Q: A lone tryptophan sits among the strands of this target, a FixG C-terminal immunoglobulin-like domain-containing protein from Streptomyces.

Here is the target: MITPSRVAGASEEEDFGASVAREGDLTVYTPTAHGDTLTIPVEITNSSSKRAFYHFTIRITGPDGYDHTAGASLEVVGLYPGTSWPTELTVRDANHTPPEHPRITVEKLERTEHGDS

And the starting minibinder: MSEREQAIAFAAKVAREKLGLTVSPKNISAVLIAERNGAKYWKAWFDDPNDKNLERFFILQLDGGEWNLAAYFWSRRLA

Backbone model:
């Protein structure tokens, strides 16, 4: 059995704050800013009965032309049924101060079950 | 070579094989971010050499002496 692991040690309860977007198995949580970097917590929860692989894209916008896309793909292990994968996306922009309240939308979420084509 | 140097070398290999990119090791950053169940997880990242608005990130697993790509992330500024 290959168990998807959290890349960083998460607390007993995920401390990602409030969700700001959801689509299917993907939840996006409130971003935080540090310097020129916006850190965006995300979590994928596979509530199905099959191991699955995920690819997603989000769009992040804010004042003064702040406009980015970011995404992730689960590789190799995928996500076993009933498990979650929390992680953080990083957006860096030396030319803008990250917005306090960025707007985030999910532009793409693709899910492939193990064994499907 | 050190574990960090191994992570950077593997990240360069993944960039070449998965993304078609040639990235100098000196332009790749890497940090150990987790250890779990006998495996180590490294985050490696670099700016795309062909697109300064695109940053690429890998989560690399070291398990039993073998390196694997666990996850791939990216972000792009839209101009």
């Amino acid at each position: 059995m290959i168990t998807p692991s959290r890349v960083a040690g998460a607390s007993e309860e995920e401390d990602f704050g409030a969700s700001v977007a959801r689509e299917g198995d993907l939840t996006v949580y409130t971003p935080t800013a540090h310097g020129d970097t916006l850190t965006i917590p995300v979590e994928i929860t596979n509530s199905s009965s099959k191991r699955a692989f995920y690819h997603f894209t989000i769009r992040i916008t804010g004042p003064d032309g702040y406009d980015h896309t970011a995404g992730a793909s689960l590789e190799v292990v995928g996500l076993y049924p009933g498990t979650s994968w929390p992680t953080e996306l990083t957006v860096r922009d030396a030319n803008h101060t990250p917005p306090e309240h960025p707007r985030i939308t999910v532009e793409k979420l693709e899910r492939t079950e193990h064994g499907d084509s | 070579m050190s574990e960090r140097e191994q992570a950077i070398a593997f990240a360069a290999k993944v960039a070449r094989e998965k993304l078609g990119l040639t990235v100098s090791p000196k332009n790749i950053s890497a940090v150990l971010i987790a250890e779990r169940n006998g495996a180590k997880y490294w985050k490696a990242w670099f700016d795309d050499p062909n697109d300064k608005n695109l940053e690429r990130f890998f989560i690399l697993q070291l398990d039993g002496g073998e390196w694997n790509l666990a996850a791939y992330f990216w972000s792009r500024r839209l101009a």

How do they fit together?

A: Every structure and outcome here is a computed prediction, unchecked by experiment. The binder's fourth strand runs antiparallel to a target strand. Binder Ala70, Tyr72, Trp74 and Arg76 form backbone hydrogen bonds with target Glu75, Ser73, Gly71 and Thr69, respectively, and Leu78 in the binder's tail continues the pairing with target Asp67. That tryptophan, target Trp85, lies against binder Ala71.

Q: I'm thinking about Ala34Ile for the binder. Is it worth it?

A: Not for binding; no change is expected. Position 34 is on the binder's first strand, where neither side chain keeps steady contact with the target. The starting design remains the running best.

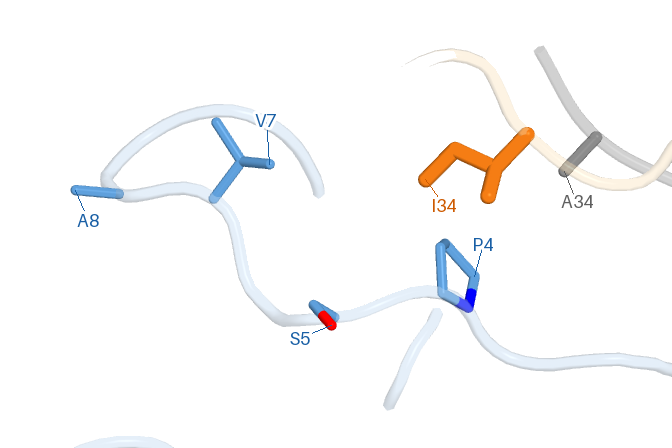
Binder edit Ala34Ile, with the old side chain gray, the new one orange, and target Pro4, Ser5, Val7 and Ala8 blue. Only one of the repeated predictions is pictured each time, with dashes for its possible hydrogen bonds; the text goes by what most predictions agree on, which may be fewer bonds.

Q: What consequence does Ala34Tyr with Trp74Ala have for binding?

A: Binding is predicted to weaken, and this candidate cannot be placed reliably on the target. Binder Trp74 spreads its ring over target Thr57, Thr69, Ala70 and Gly71, a surface alanine is too small to cover. That is the likely cause, although the edit at 34 may contribute.

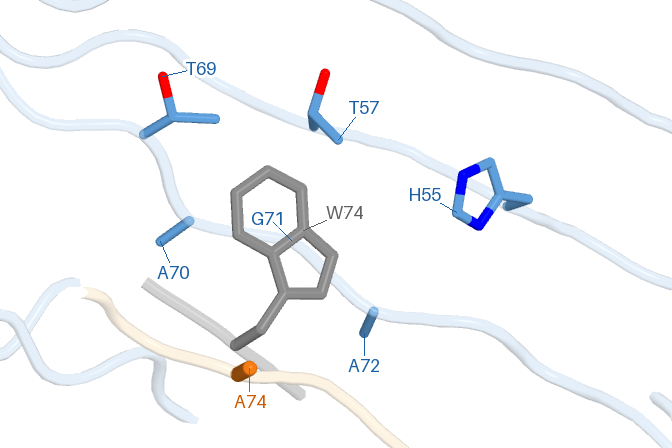
Binder edit Trp74Ala, with target Thr57, Thr69, Ala70 and Gly71.

Q: Would ordering Val31Glu with Tyr72Arg give me a better binder than I have now?

A: No, the prediction is an equivalent binder. Position 31, on the binder's first strand, has no lasting target contact either way. Arg72 keeps the backbone bond to target Ser73 and adds a salt bridge to target Glu75, but binder Asp47 loses its bridge to target Arg92. Gain and loss may cancel, and neither edit is kept.

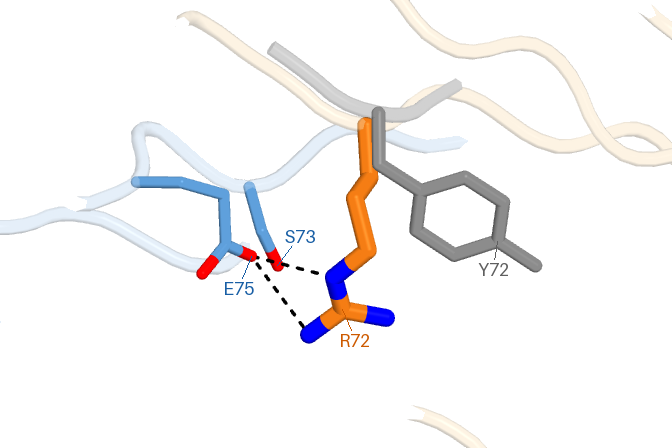
Binder edit Tyr72Arg, with target Ser73 and Glu75.

Q: Can Ser75Met with Arg76Gln be regarded as beneficial for engaging the target?

A: No, the pair is predicted to be detrimental. Binder Ser75 fits against target Ala70 and Val91 and hydrogen-bonds to the backbone of target Thr90. Methionine is bulkier and lacks the hydroxyl, while glutamine removes the positive charge next door. Either could matter, but the modelled complex is too uncertain to say.

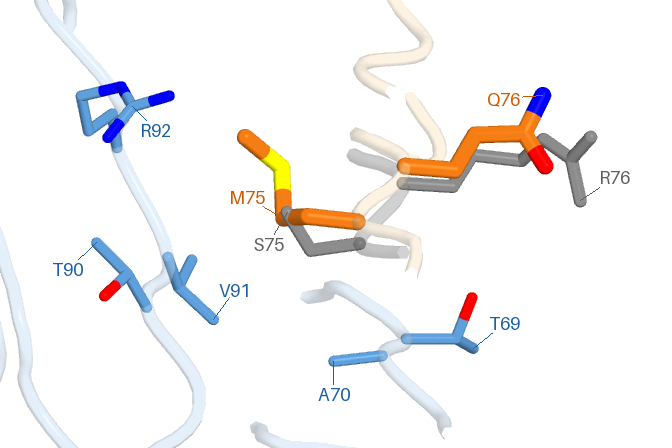
Binder edits Ser75Met and Arg76Gln, with target Thr69, Ala70, Thr90 and Val91.

Q: Would a candidate with Trp74His and Arg77Trp bind more weakly than the running best, or more strongly?

A: More weakly, by prediction, and with no dependable bound arrangement. Histidine offers a smaller, more polar ring at 74. Binder Arg77 rests on target His68 and forms a salt bridge with target Asp93, which tryptophan cannot make. The two effects cannot be separated here.

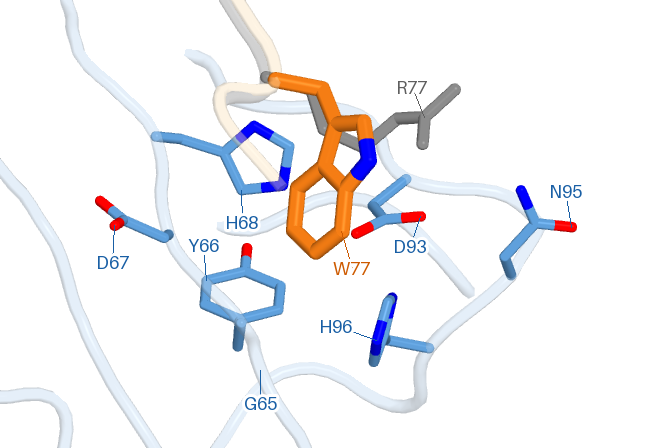
Binder edit Arg77Trp, with target His68, Asp93 and His96.

Q: Is Ala70Ile with Ala79Asn worth making?

A: Probably, yes. A gain in binding is predicted. Ile70 keeps the backbone bond to target Glu75, and its branched side chain generally suits a strand. At the binder's tip, Asn79 hydrogen-bonds to the backbone of target Gly65, where alanine has no steady partner. Either edit may help, even though binder Phe57 loses touch with target Thr90. This candidate becomes the running best.

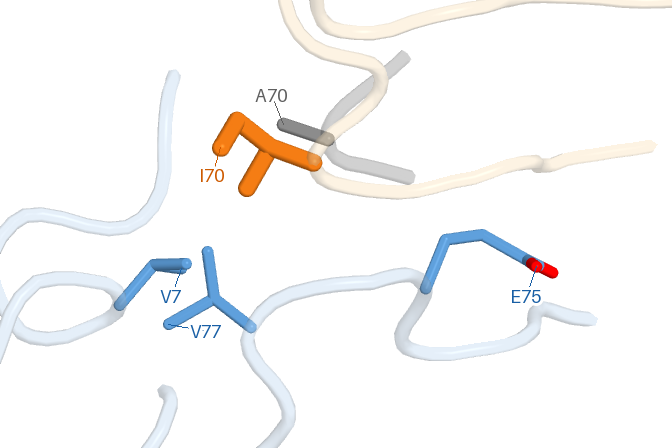
Binder edit Ala70Ile, with target Val7, Glu75 and Val77.

Q: What do Glu55Asp and Leu78Tyr together do to binding?

A: Modelled binding becomes weaker. Asp55, on the binder's third strand, preserves the salt bridge to target Arg92. Tyr78 retains leucine's contacts with target Asp67 and His68 and also reaches Thr69. However, binder Arg77 trades its bridge to target Asp93 for a hydrogen bond to the backbone of target Arg92. The shorter acid or the larger ring may be shifting this end of the interface.

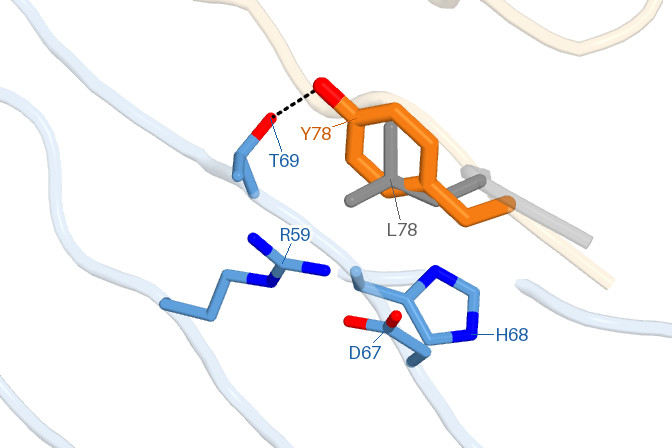
Binder edit Leu78Tyr, with target Arg59, Asp67, His68 and Thr69.

Q: Would I get a better binder by ordering Lys43Phe with Leu69Phe?

A: No, a worse one is expected. On the binder's second strand, Phe43 meets target Met1, whereas lysine has no steady contact. Position 69 moves from target Glu75 to Val76. Meanwhile, target Glu75 loses its salt bridge with binder Lys18 and its backbone bond with binder Ile70, and binder Arg77 loses its bridge to target Asp93. The new hydrophobic contacts apparently cost more than they return.

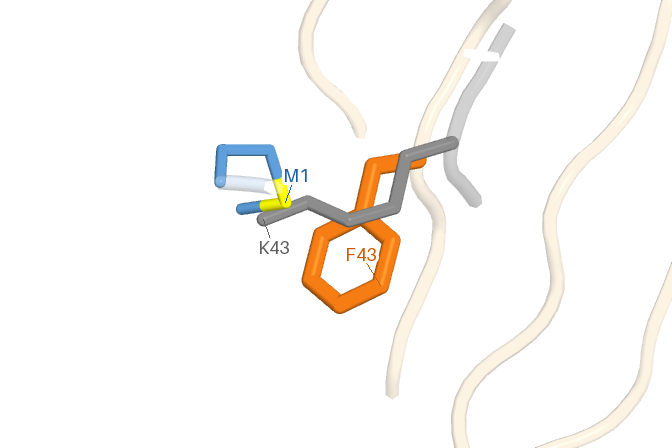
Binder edit Lys43Phe, with target Met1.

Q: Does Arg76Leu alone count as beneficial?

A: No, it is predicted to be severely detrimental, leaving the binder's placement unresolved. Arg76 pairs with target Thr69 through its backbone, which leucine could also do, so the contacts don't explain the drop. Perhaps a long, positively charged side chain suits this acidic target.

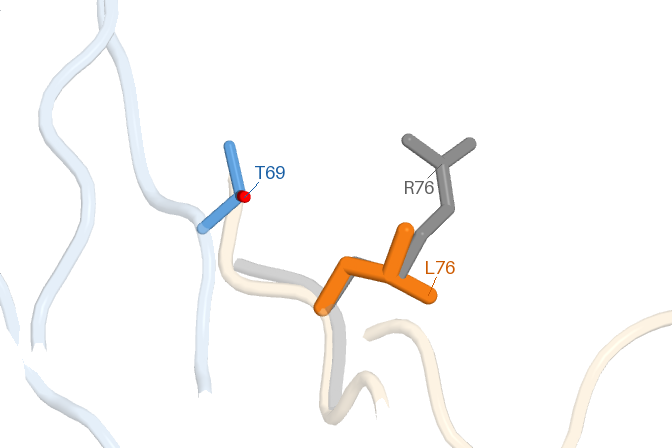
Binder edit Arg76Leu, with target Thr69.

Q: Would Leu69Phe with Leu78Phe bind more weakly or more strongly than the running best?

A: Far more weakly, the prediction says, and no trustworthy complex emerges. These leucines flank the binder's paired strand, with Leu69 against target Glu75 and Leu78 against target Asp67 and His68. Aromatic rings may fit poorly there, as the earlier candidates also suggest, but neither position is tested alone.

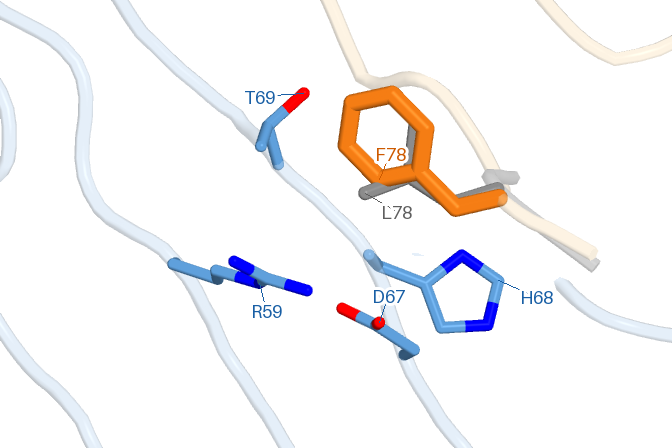
Binder edit Leu78Phe, with target Arg59, Asp67, His68 and Thr69.

Q: I'm considering Asn68Ile with Arg76Lys. Worth it?

A: Probably, yes; binding is predicted to improve. Early in the binder's fourth strand, Ile68 just grazes target Val76, while asparagine has no regular contact. Lys76 keeps both the positive charge and the backbone bond to target Thr69. Such small contact changes don't reveal which edit helps. Both carry forward into the new running best.

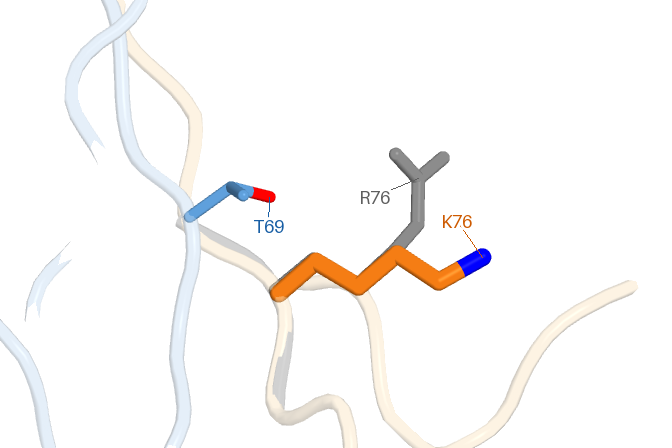
Binder edit Arg76Lys, with target Thr69.

Q: What is the consequence of Glu55Gly?

A: Predicted binding becomes weaker. Glycine removes the salt bridge to target Arg92 and puts nothing in its place. Its flexibility may also loosen the binder's third strand.

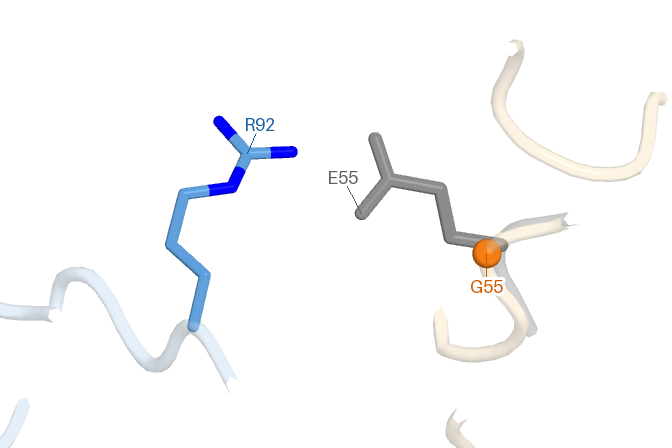
Binder edit Glu55Gly, with target Arg92.

Q: Would ordering Tyr72Arg with Lys76Tyr improve on what I have?

A: No, this candidate is computed to bind worse. Both positions keep their backbone pairing, Arg72 again bridges to target Glu75, and Tyr76 adds a backbone hydrogen bond to target His68. Tyr72's packing against target Ser73 disappears, though. Since Tyr72Arg also appears in a neutral pair, the lost charge at 76 is the likelier cause, without being isolated.

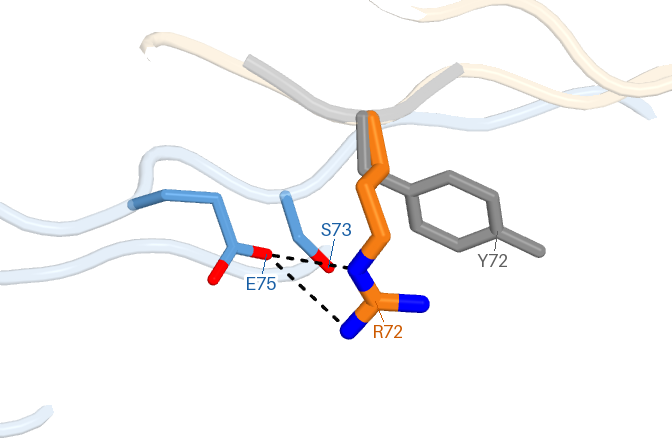
Binder edit Tyr72Arg, with target Ser73 and Glu75.

Q: Can Phe73Leu be considered beneficial for engaging the target?

A: Yes, and the predicted benefit is large. Midway along the binder's fourth strand, Phe73 touches target Ala72, Trp85, Thr87 and Leu89. Leu73 retains only Leu89, but binder Phe57 regains target Thr90 and binder Ser75 settles against target Val91. The smaller hydrophobic side chain plausibly lets its neighbors sit closer. This candidate is now the running best.

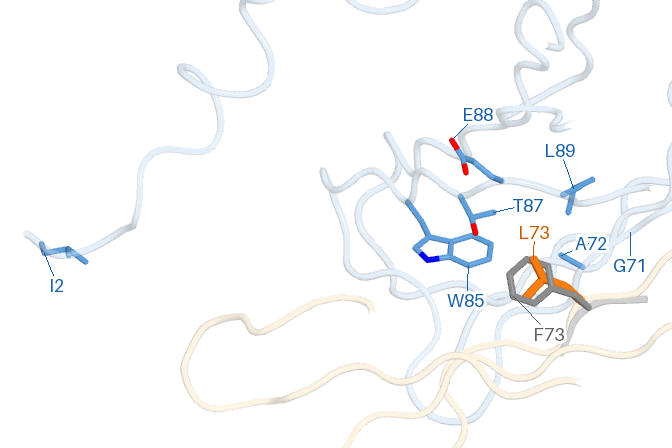
Binder edit Phe73Leu, with target Ala72, Trp85, Thr87 and Leu89.

Q: Would the Ile70Pro candidate be weaker or stronger than that?

A: Most likely weaker, according to the prediction. Proline has no backbone amide hydrogen to donate, and the bond to target Glu75 vanishes, along with binder Leu69's contact there. New contacts, including Pro70 against target Val7 and binder Ala71 against target Leu74, seem unable to make up for the broken pairing.

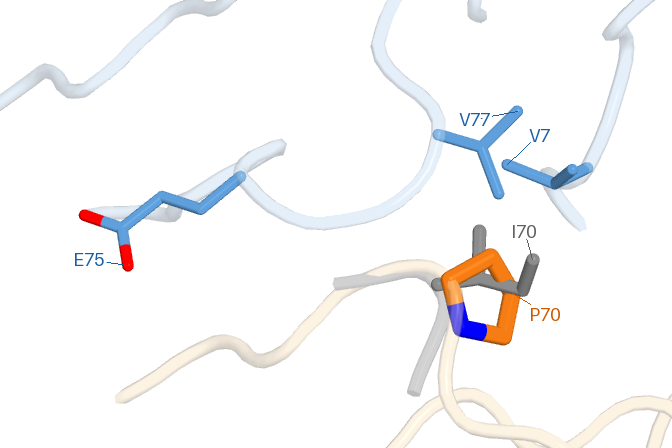
Binder edit Ile70Pro, with target Val7, Glu75 and Val77.

Q: How about Asn79Tyr? Is that worthwhile?

A: Not for binding, which is expected to stay about level. Tyrosine gives up the hydrogen bond to target Gly65, lies along target Gly65, Tyr66 and Asp67, and hydrogen-bonds to target Asp93 and His96. The contacts don't explain the lack of gain, though pinning down a flexible chain end may carry a cost. Asn79 stays.

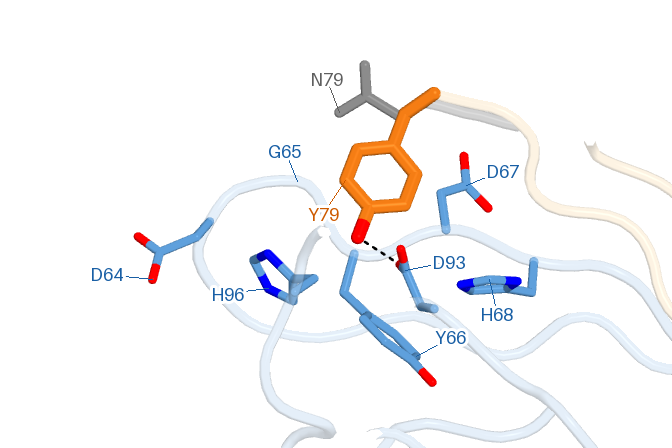
Binder edit Asn79Tyr, with target Gly65, Tyr66, Asp67, Asp93 and His96.

Q: Which candidate is best overall?

A: The one combining Asn68Ile, Ala70Ile, Phe73Leu, Arg76Lys and Ala79Asn. It is predicted to bind far better than the start, and its interface is modelled with confidence.

Its sequence is: MSEREQAIAFAAKVAREKLGLTVSPKNISAVLIAERNGAKYWKAWFDDPNDKNLERFFILQLDGGEWILIAYLWSKRLN

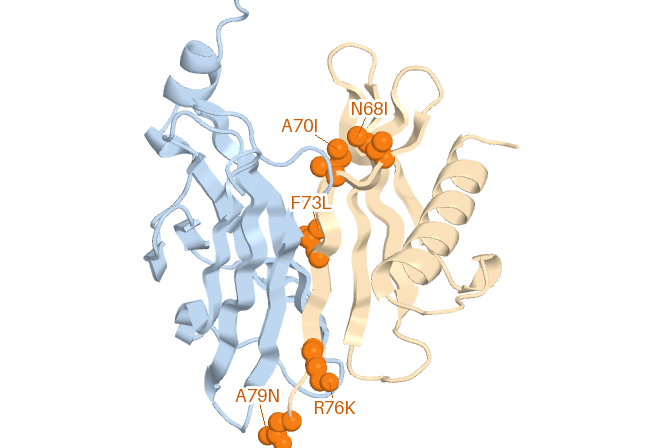
The whole final complex, with the target pale blue, the binder pale orange, and side chains that differ from the start as orange spheres.

Q: So what does this target want from a binder?

A: The predictions favor unbroken backbone pairing from binder positions 70, 72, 74, 76 and 78 to the target strand between Glu75 and Asp67. On the binder, the clearest preferences are a medium-sized hydrophobic leucine at 73, a positive side chain at 76, and glutamate at 55 facing target Arg92. Paired edits point less firmly to a broad ring at 74, a small polar serine at 75, arginine at 77, leucines at 69 and 78, and isoleucines at 68 and 70. Position 79 accepts asparagine or tyrosine.

They argue against proline at 70, glycine at 55, phenylalanine at 73 and leucine at 76, and more tentatively against aromatic rings at 69 and 78. They favor side chains that let the paired strands sit together over those that merely touch more of the target.